Target, the RQC P-site tRNA stabilizing factor from Oscillospiraceae: MRLDKYLKVSRIIKRRTVANEVCDAGKAVVNGKVARASYDVKVGDVVELNFESRSVKFRVDKVVETIRKEDVSSMYTPL

Starting nanobody, numbered sequentially: QVQLQESGGGLVQAGGSLRLSCTTSGRTSSIFFLSWFRQAPGEEREFVGAIQAFFGITDYADSVKGRFTISRDNAKNTFYLQMNSLKTEDTAVYYCAAELASPDAKPYGYDYWGQGTQVTVSS

Predicted starting complex, target first:
């Protein structure tokens, strides 16, 4: 699954266009390497999103195309 | 479910600042996004910005980017819209809306809206 799609499906980012822009602006780091929006996300990946005033970090626990909204928090563990 | 109540609207001169509050109650831990919208007379409701409730990632419409900031106080179950450098075109009723972690299939929706608060910017 593309990283931009993962961020939208997991509700970490609301709009896929914004998720795409975050990744392709070089703000997404996966396992210590900058990743593009097209990066193929895997279970166990450590993702960091770096913004001007803050960073967020999490581990990928589940990669699925569809999920019930009530279950989306199972897709990741905040770090 | 979730109840939303806006406050802090009023009359302000152009160039001034105003802070809106959106107080949340009910199943507030289920909120994924808190969004602000506005509607001027005779116009469609317009997206202003959103904050992801857990990670705090924000998104803003181009027309307000750099002037408006969304923040939250989890202890008070309150989200804020800080509006700086206000212009007469910012005059509108401002609404907060919540997207919840609920089943997508529910026909009565998962978006909740406040009643709105009037912001008037005079020249």
């Amino acid at each position: 699954m593309r990283l931009d799609k993962y961020l939208k499906v997991s509700r970490i980012i609301k709009r896929r266009t914004v998720a795409n822009e975050v990744c392709d602006a070089g703000k997404a780091v996966v396992n210590g390497k900058v990743a593009r929006a097209s990066y193929d996300v895997k279970v166990g990946d450590v993702v960091e999103l770096n913004f001007e005033s803050r960073s967020v970090k999490f581990r990928v626990d589940k990669v699925v195309e569809t999920i019930r909204k009530e279950d989306v928090s199972s897709m990741y563990t905040p770090l | 479910q979730v109840q939303l109540q806006e406050s802090g609207g009023g009359l302000v001169q152009a160039g001034g600042s105003l802070r809106l509050s959106c107080t949340t109650s009910g199943r507030t831990s289920s909120i994924f996004f808190l969004s602000w919208f506005r509607q001027a007379p005779g116009e469609e409701r317009e997206f202003v910005g959103a904050i992801q409730a857990f990670f705090g990632i924000t998104d803003y419409a181009d027309s307000v980017k750099g002037r408006f900031t969304i923040s939250r106080d989890n202890a008070k179950n309150t989200f804020y819209l800080q509006m700086n450098s206000l212009k007469t075109e910012d005059t509108a009723v401002y609404y907060c809306a919540a997207e919840l972690a609920s089943p997508d299939a529910k026909p009565y929706g998962y978006d909740y809206w406040g009643q709105g608060t009037q912001v008037t910017v005079s020249s």

All structures and outcomes here are computed predictions, not laboratory measurements.

In the starting design, our current lead, Phe33 of CDR1 rests against target Arg11, Ile13 and Lys14. What does F33L do?

Result: Predicted affinity decreases, and the design cannot be placed reliably on the target. Leucine probably covers this patch less well than the broad ring.

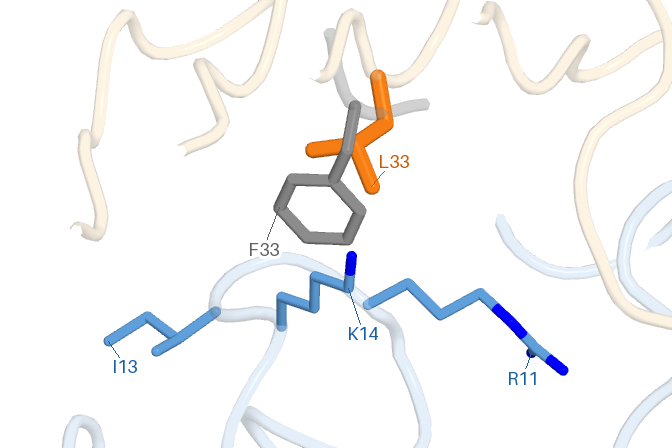
F33L beside target Arg11, Ile13 and Lys14, with the old side chain gray, the new one orange and target residues blue. The close-ups each come from a single predicted structure, whose polar contacts are dashed; the discussion ignores those that don't recur across predictions.

Asp104 in CDR3 only grazes target Lys69. How does D104Y fare?

Result: The mutation lowers predicted affinity and leaves the binding mode uncertain. So faint a contact explains little, though negative charge may help near this basic surface.

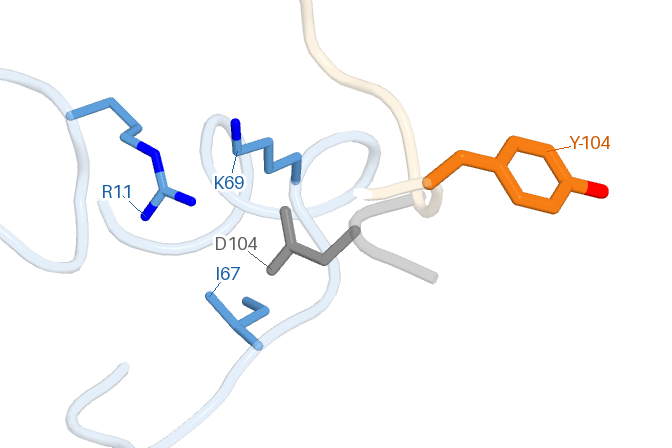
D104Y overlaid on the earlier pose, with target Arg11, Ile67 and Lys69.

Glu99 in CDR3 forms salt bridges with target Arg11, Lys14 and Lys69. What follows from E99W?

Result: Predicted affinity decreases sharply, with no dependable model of the complex. Bulky, neutral tryptophan presumably leaves three positive side chains without their shared partner.

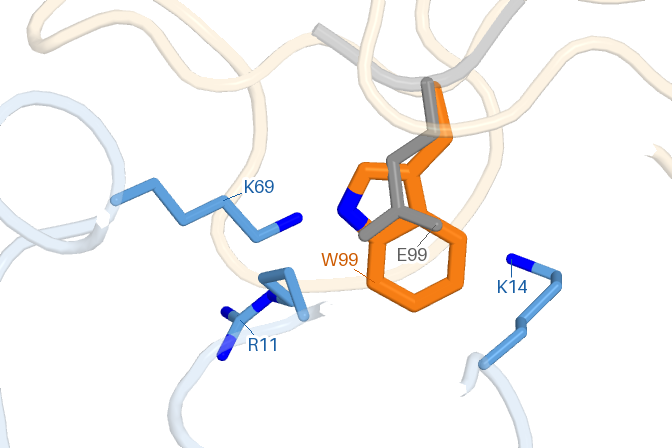
E99W overlaid on the earlier pose, with target Arg11, Lys14 and Lys69.

What about E99Q, which turns the same bridging glutamate into an amide?

Result: The decrease in predicted affinity is again large, and the pose is unresolved. Since glutamine is about the size of glutamate, charge appears to be what matters. Glu99 stays.

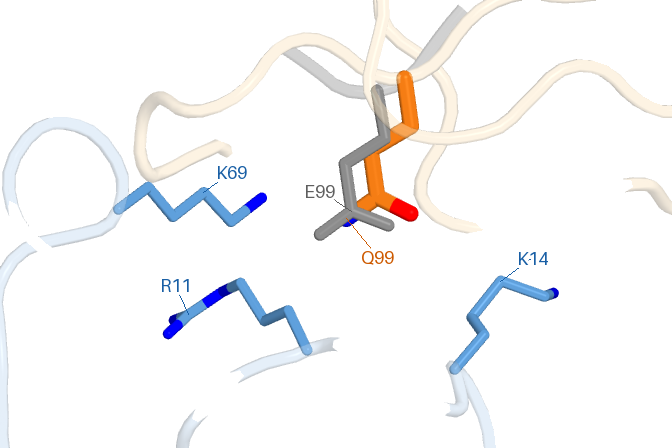
E99Q with target Arg11, Lys14 and Lys69.

F33E puts an acid where the binder's ring meets target Arg11, Ile13 and Lys14. What is the effect?

Result: Predicted affinity decreases, and no trustworthy pose emerges. Despite its positive neighbors, this position seems to need a ring against isoleucine and the hydrocarbon stems of arginine and lysine.

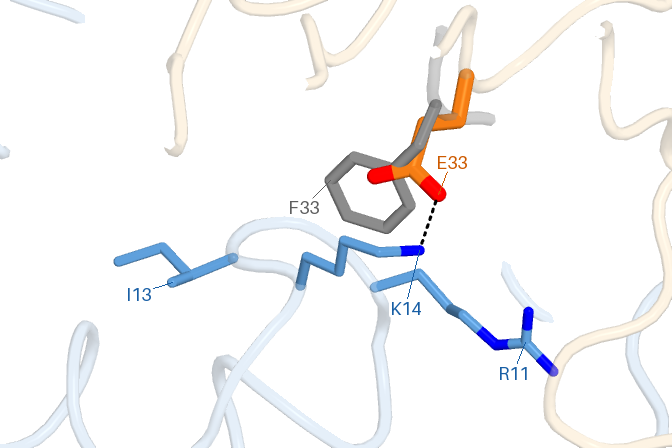
E33 from the F33E mutation, with target Arg11, Ile13 and Lys14.

Phe55 in CDR2 nestles against target Ile12, Val56 and Tyr76 and makes a backbone hydrogen bond to Arg54. What happens with F55R?

Result: Predicted affinity falls steeply, and the new contacts cannot be assigned. Burying a charge in this hydrophobic patch is likely costly. The starting design remains the current lead.

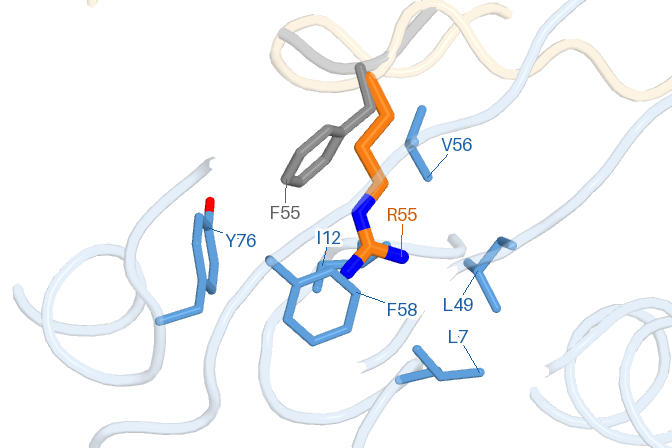
F55R overlaid on the earlier pose, with target residues including Ile12, Val56, Phe58 and Tyr76.

Next door in CDR2, Phe54 leans on target Pro78. How does F54L compare?

Result: Predicted affinity increases, making this design the current lead. Leu54 contacts target Tyr76 instead, suggesting that a smaller, branched side chain fits this edge of the patch better.

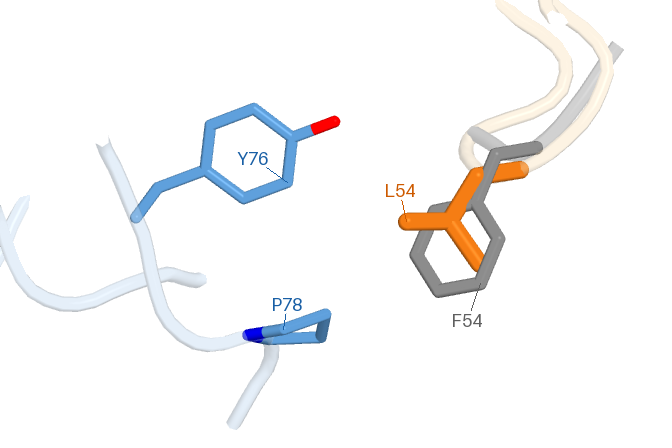
F54L with target Tyr76 and Pro78.

Asp59 in CDR2 lies against target Arg15 and forms a salt bridge with it. What does D59L change?

Result: There is a large decrease in predicted affinity, without a credible bound structure. Leucine is similar in size but cannot pair with arginine, which probably accounts for the loss.

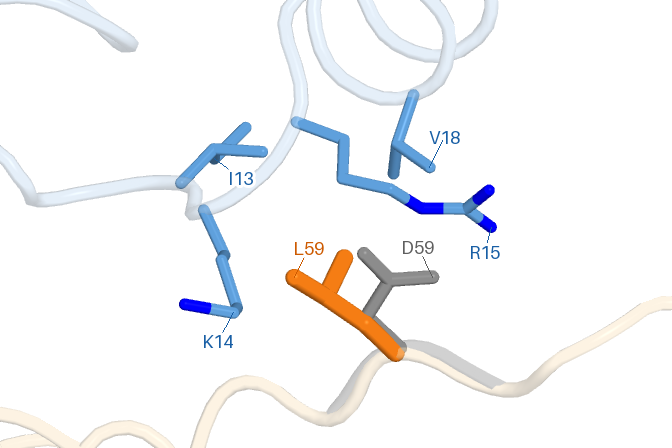
D59L overlaid on the earlier pose, with target Ile13, Lys14, Arg15 and Val18.

And D59Y, which trades that salt bridge to target Arg15 for an aromatic ring with a hydroxyl?

Result: Predicted affinity again drops a long way, and the placement is unclear. Tyrosine is apparently no substitute for a negative charge, so the current lead keeps Asp59.

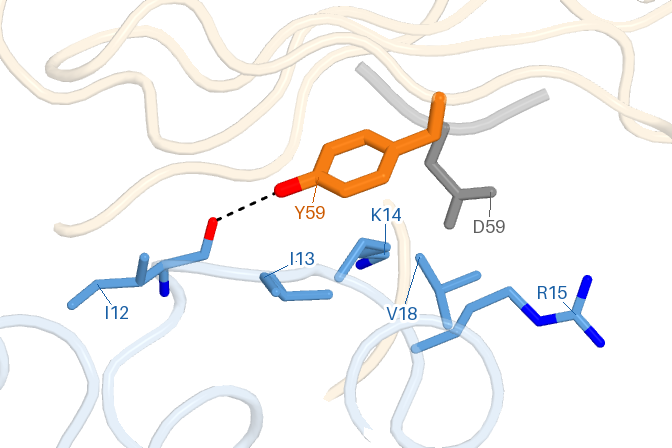
D59Y with target Ile12, Ile13, Lys14, Arg15 and Val18.

Pro103 in CDR3 just brushes target Glu70. What comes of P103K?

Result: Predicted affinity is essentially unchanged, and the mutation is not kept. Lys103 lies against target Glu70 without a modelled salt bridge, so the opposite charges may gain little from each other.

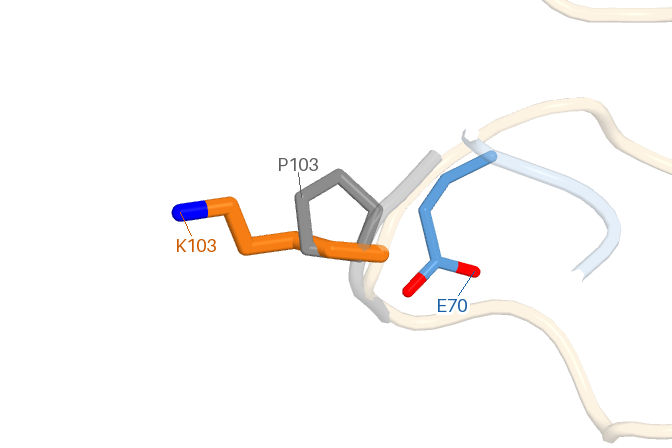
P103K with target Glu70.

Asp111 in CDR3 makes a salt bridge to target Lys69. How does the design respond to D111I?

Result: Predicted affinity decreases. The nanobody adopts a different pose, with Ile111 against target Glu52. The salt bridge may help hold the original orientation, and Asp111 is retained.

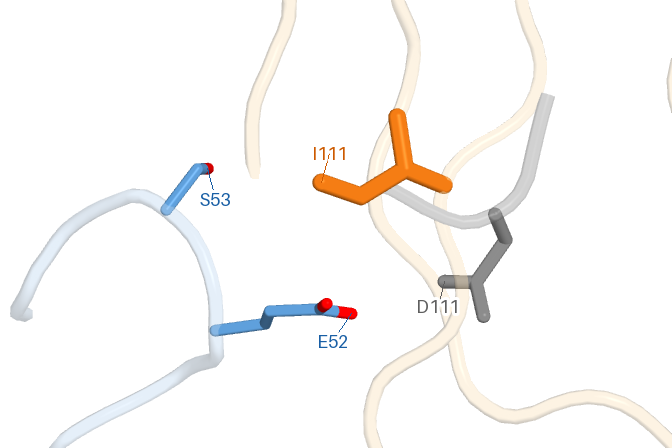
D111I with target Glu52 and Ser53, the old binder overlaid on the new pose.

Phe32 in CDR1 contacts target Arg11 and Lys69. Where does F32L take the design?

Result: Predicted affinity increases greatly, and F32L joins F54L in the current lead. Leu32 touches target Lys69 and Val72, and binder Leu100 gains a backbone hydrogen bond to that lysine. The smaller side chain may let the loops settle better, outweighing two apparent costs: binder Ile57 loses contact with target Val56, and binder Arg72 nears the like-charged target Arg54.

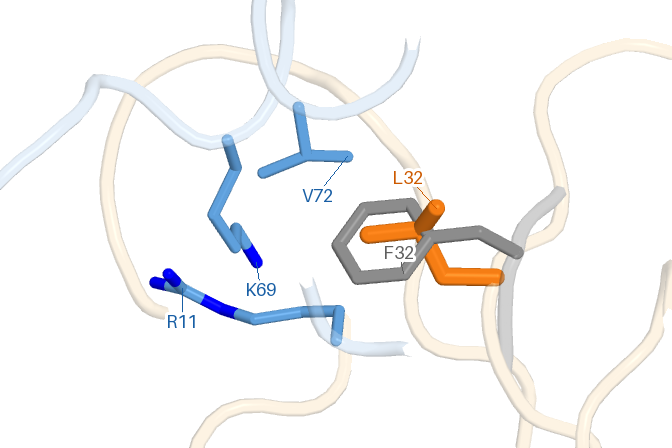
F32L with target Arg11, Lys69 and Val72.

Binder Phe55 now touches target Ile12, Val56, Phe58, Tyr76 and Pro78, with its backbone bond to Arg54 intact. What does F55W bring?

Result: A decrease in predicted affinity means Phe55 stays. Trp55 keeps all those contacts except Phe58, hinting that the larger ring seats less well. Elsewhere, binder Phe47 reaches target Arg15, binder Lys65 pairs with target Glu21, and the two like-charged arginines separate, evidently without compensating.

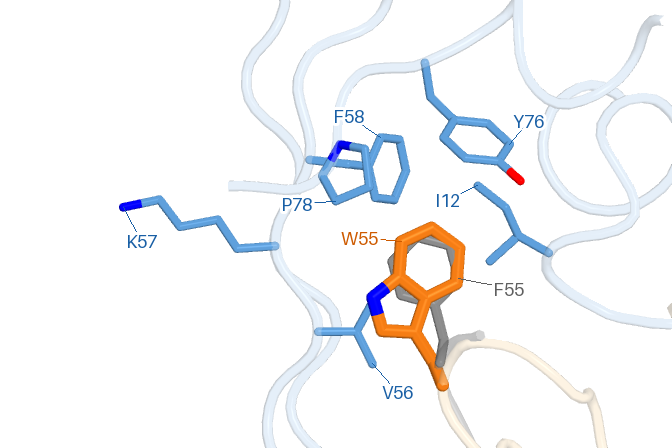
F55W with target residues including Ile12, Val56, Phe58, Tyr76 and Pro78.

Binder Asp59 still pairs with target Arg15. What if D59E lengthens it by one carbon?

Result: Predicted affinity increases, and this becomes the current lead. Glu59 keeps the salt bridge, hydrogen bonds to the backbone of target Lys14 and Arg15, and contacts Ile13, Lys14 and Val18. Extra reach probably lets one carboxylate engage both side chain and backbone. Binder Phe47, Ile57 and Glu99 also gain packing against target Arg15, Val56 and Lys69, respectively, while binder Arg72 no longer sits near target Arg54.

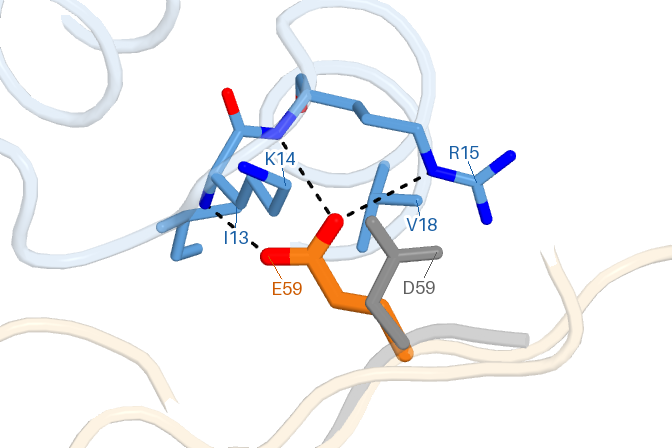
D59E with target Ile13, Lys14, Arg15 and Val18.

E59R reverses the charge of that glutamate, which engages target Ile13, Lys14, Arg15 and Val18. How does it do?

Result: Predicted affinity decreases heavily, and no convincing complex is found. Repulsion from target Lys14 and Arg15, along with losing the carboxylate's bonds, is the likely cause. Glu59 is kept.

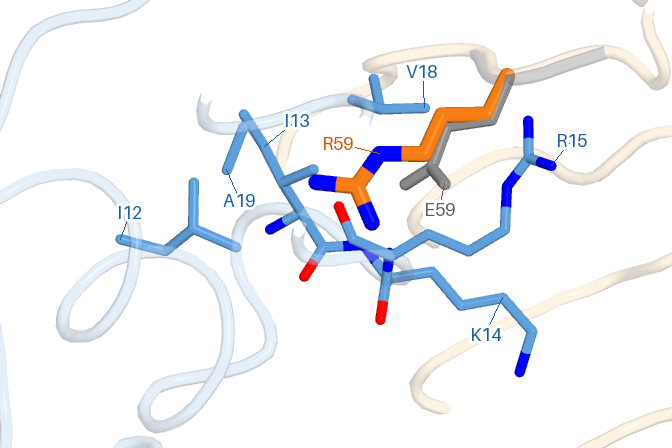
E59R overlaid on the earlier pose, with target residues including Lys14, Arg15 and Val18.

Leu100 in CDR3 has only glancing contact with target Lys69. What is the outcome of L100V?

Result: Predicted affinity holds about level, so the current lead stands. Val100 is just as peripheral. Binder Leu32 loses a contact that it has in the current lead with target Arg11, and binder Tyr110 loses a hydrogen bond to target Lys14, seemingly at little cost.

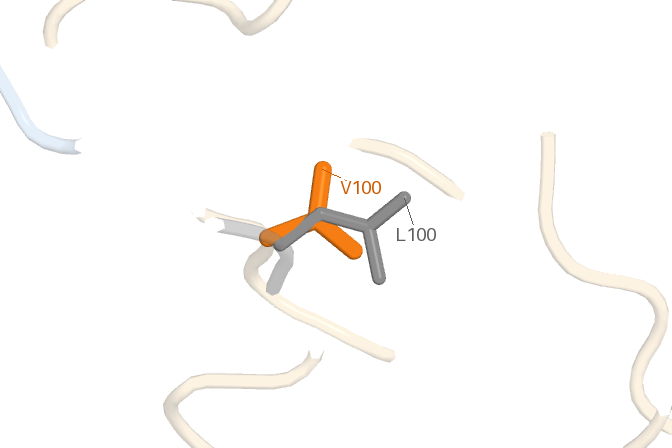
L100V, with no target residue near enough to be drawn.

Binder Phe33 still covers target Arg11, Ile13 and Lys14. What does F33L do alongside F32L+F54L+D59E?

Result: Predicted affinity decreases sharply. Of those three target residues, Leu33 reaches only Lys14, although binder Ile57 gains contact with target Ile12. This supports the idea that a ring is needed to span the patch.

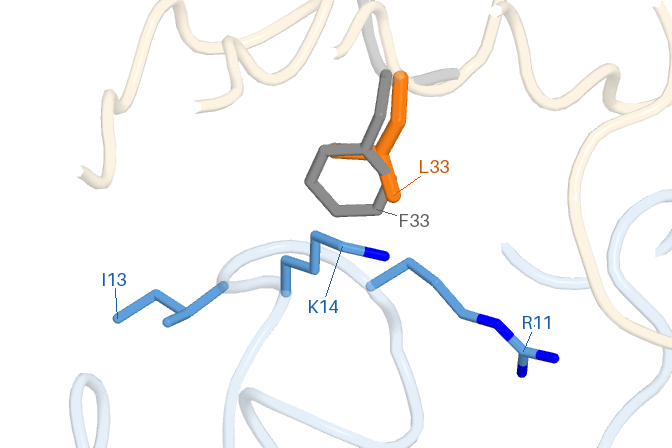
F33L with target Arg11, Ile13 and Lys14.

The best design overall is F32L+F54L+D59E, with a confidently modelled interface and predicted affinity far above the start: QVQLQESGGGLVQAGGSLRLSCTTSGRTSSILFLSWFRQAPGEEREFVGAIQALFGITEYADSVKGRFTISRDNAKNTFYLQMNSLKTEDTAVYYCAAELASPDAKPYGYDYWGQGTQVTVSS

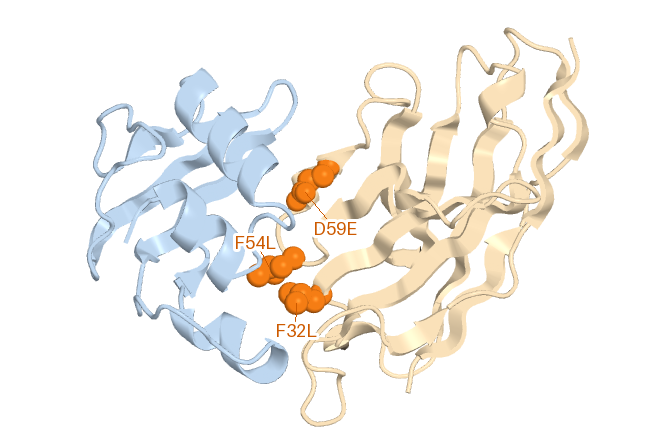
The final complex, with the target pale blue, the binder pale orange and the side chains of F32L+F54L+D59E as orange spheres.

What does this target want from a binder? The predictions favor acids facing its basic residues: Glu99 between target Lys14 and Lys69, Asp111 beside target Lys69, and an acid at binder position 59 against target Arg15, preferably glutamate, which also reaches the backbone.

They also favor hydrophobic side chains of well-matched size. Phenylalanine does best at binder position 33, across target Arg11, Ile13 and Lys14, and at position 55, against target Ile12, Val56, Tyr76 and Pro78. At the adjacent binder positions 32 and 54, leucine is preferred to phenylalanine.

The mutations tried at binder positions 100 and 103 matter little. To preserve predicted affinity, avoid removing the negative charge at 59, 99 or 111, placing tyrosine at 104, shrinking Phe33, enlarging Phe55, or replacing either ring with a charged side chain.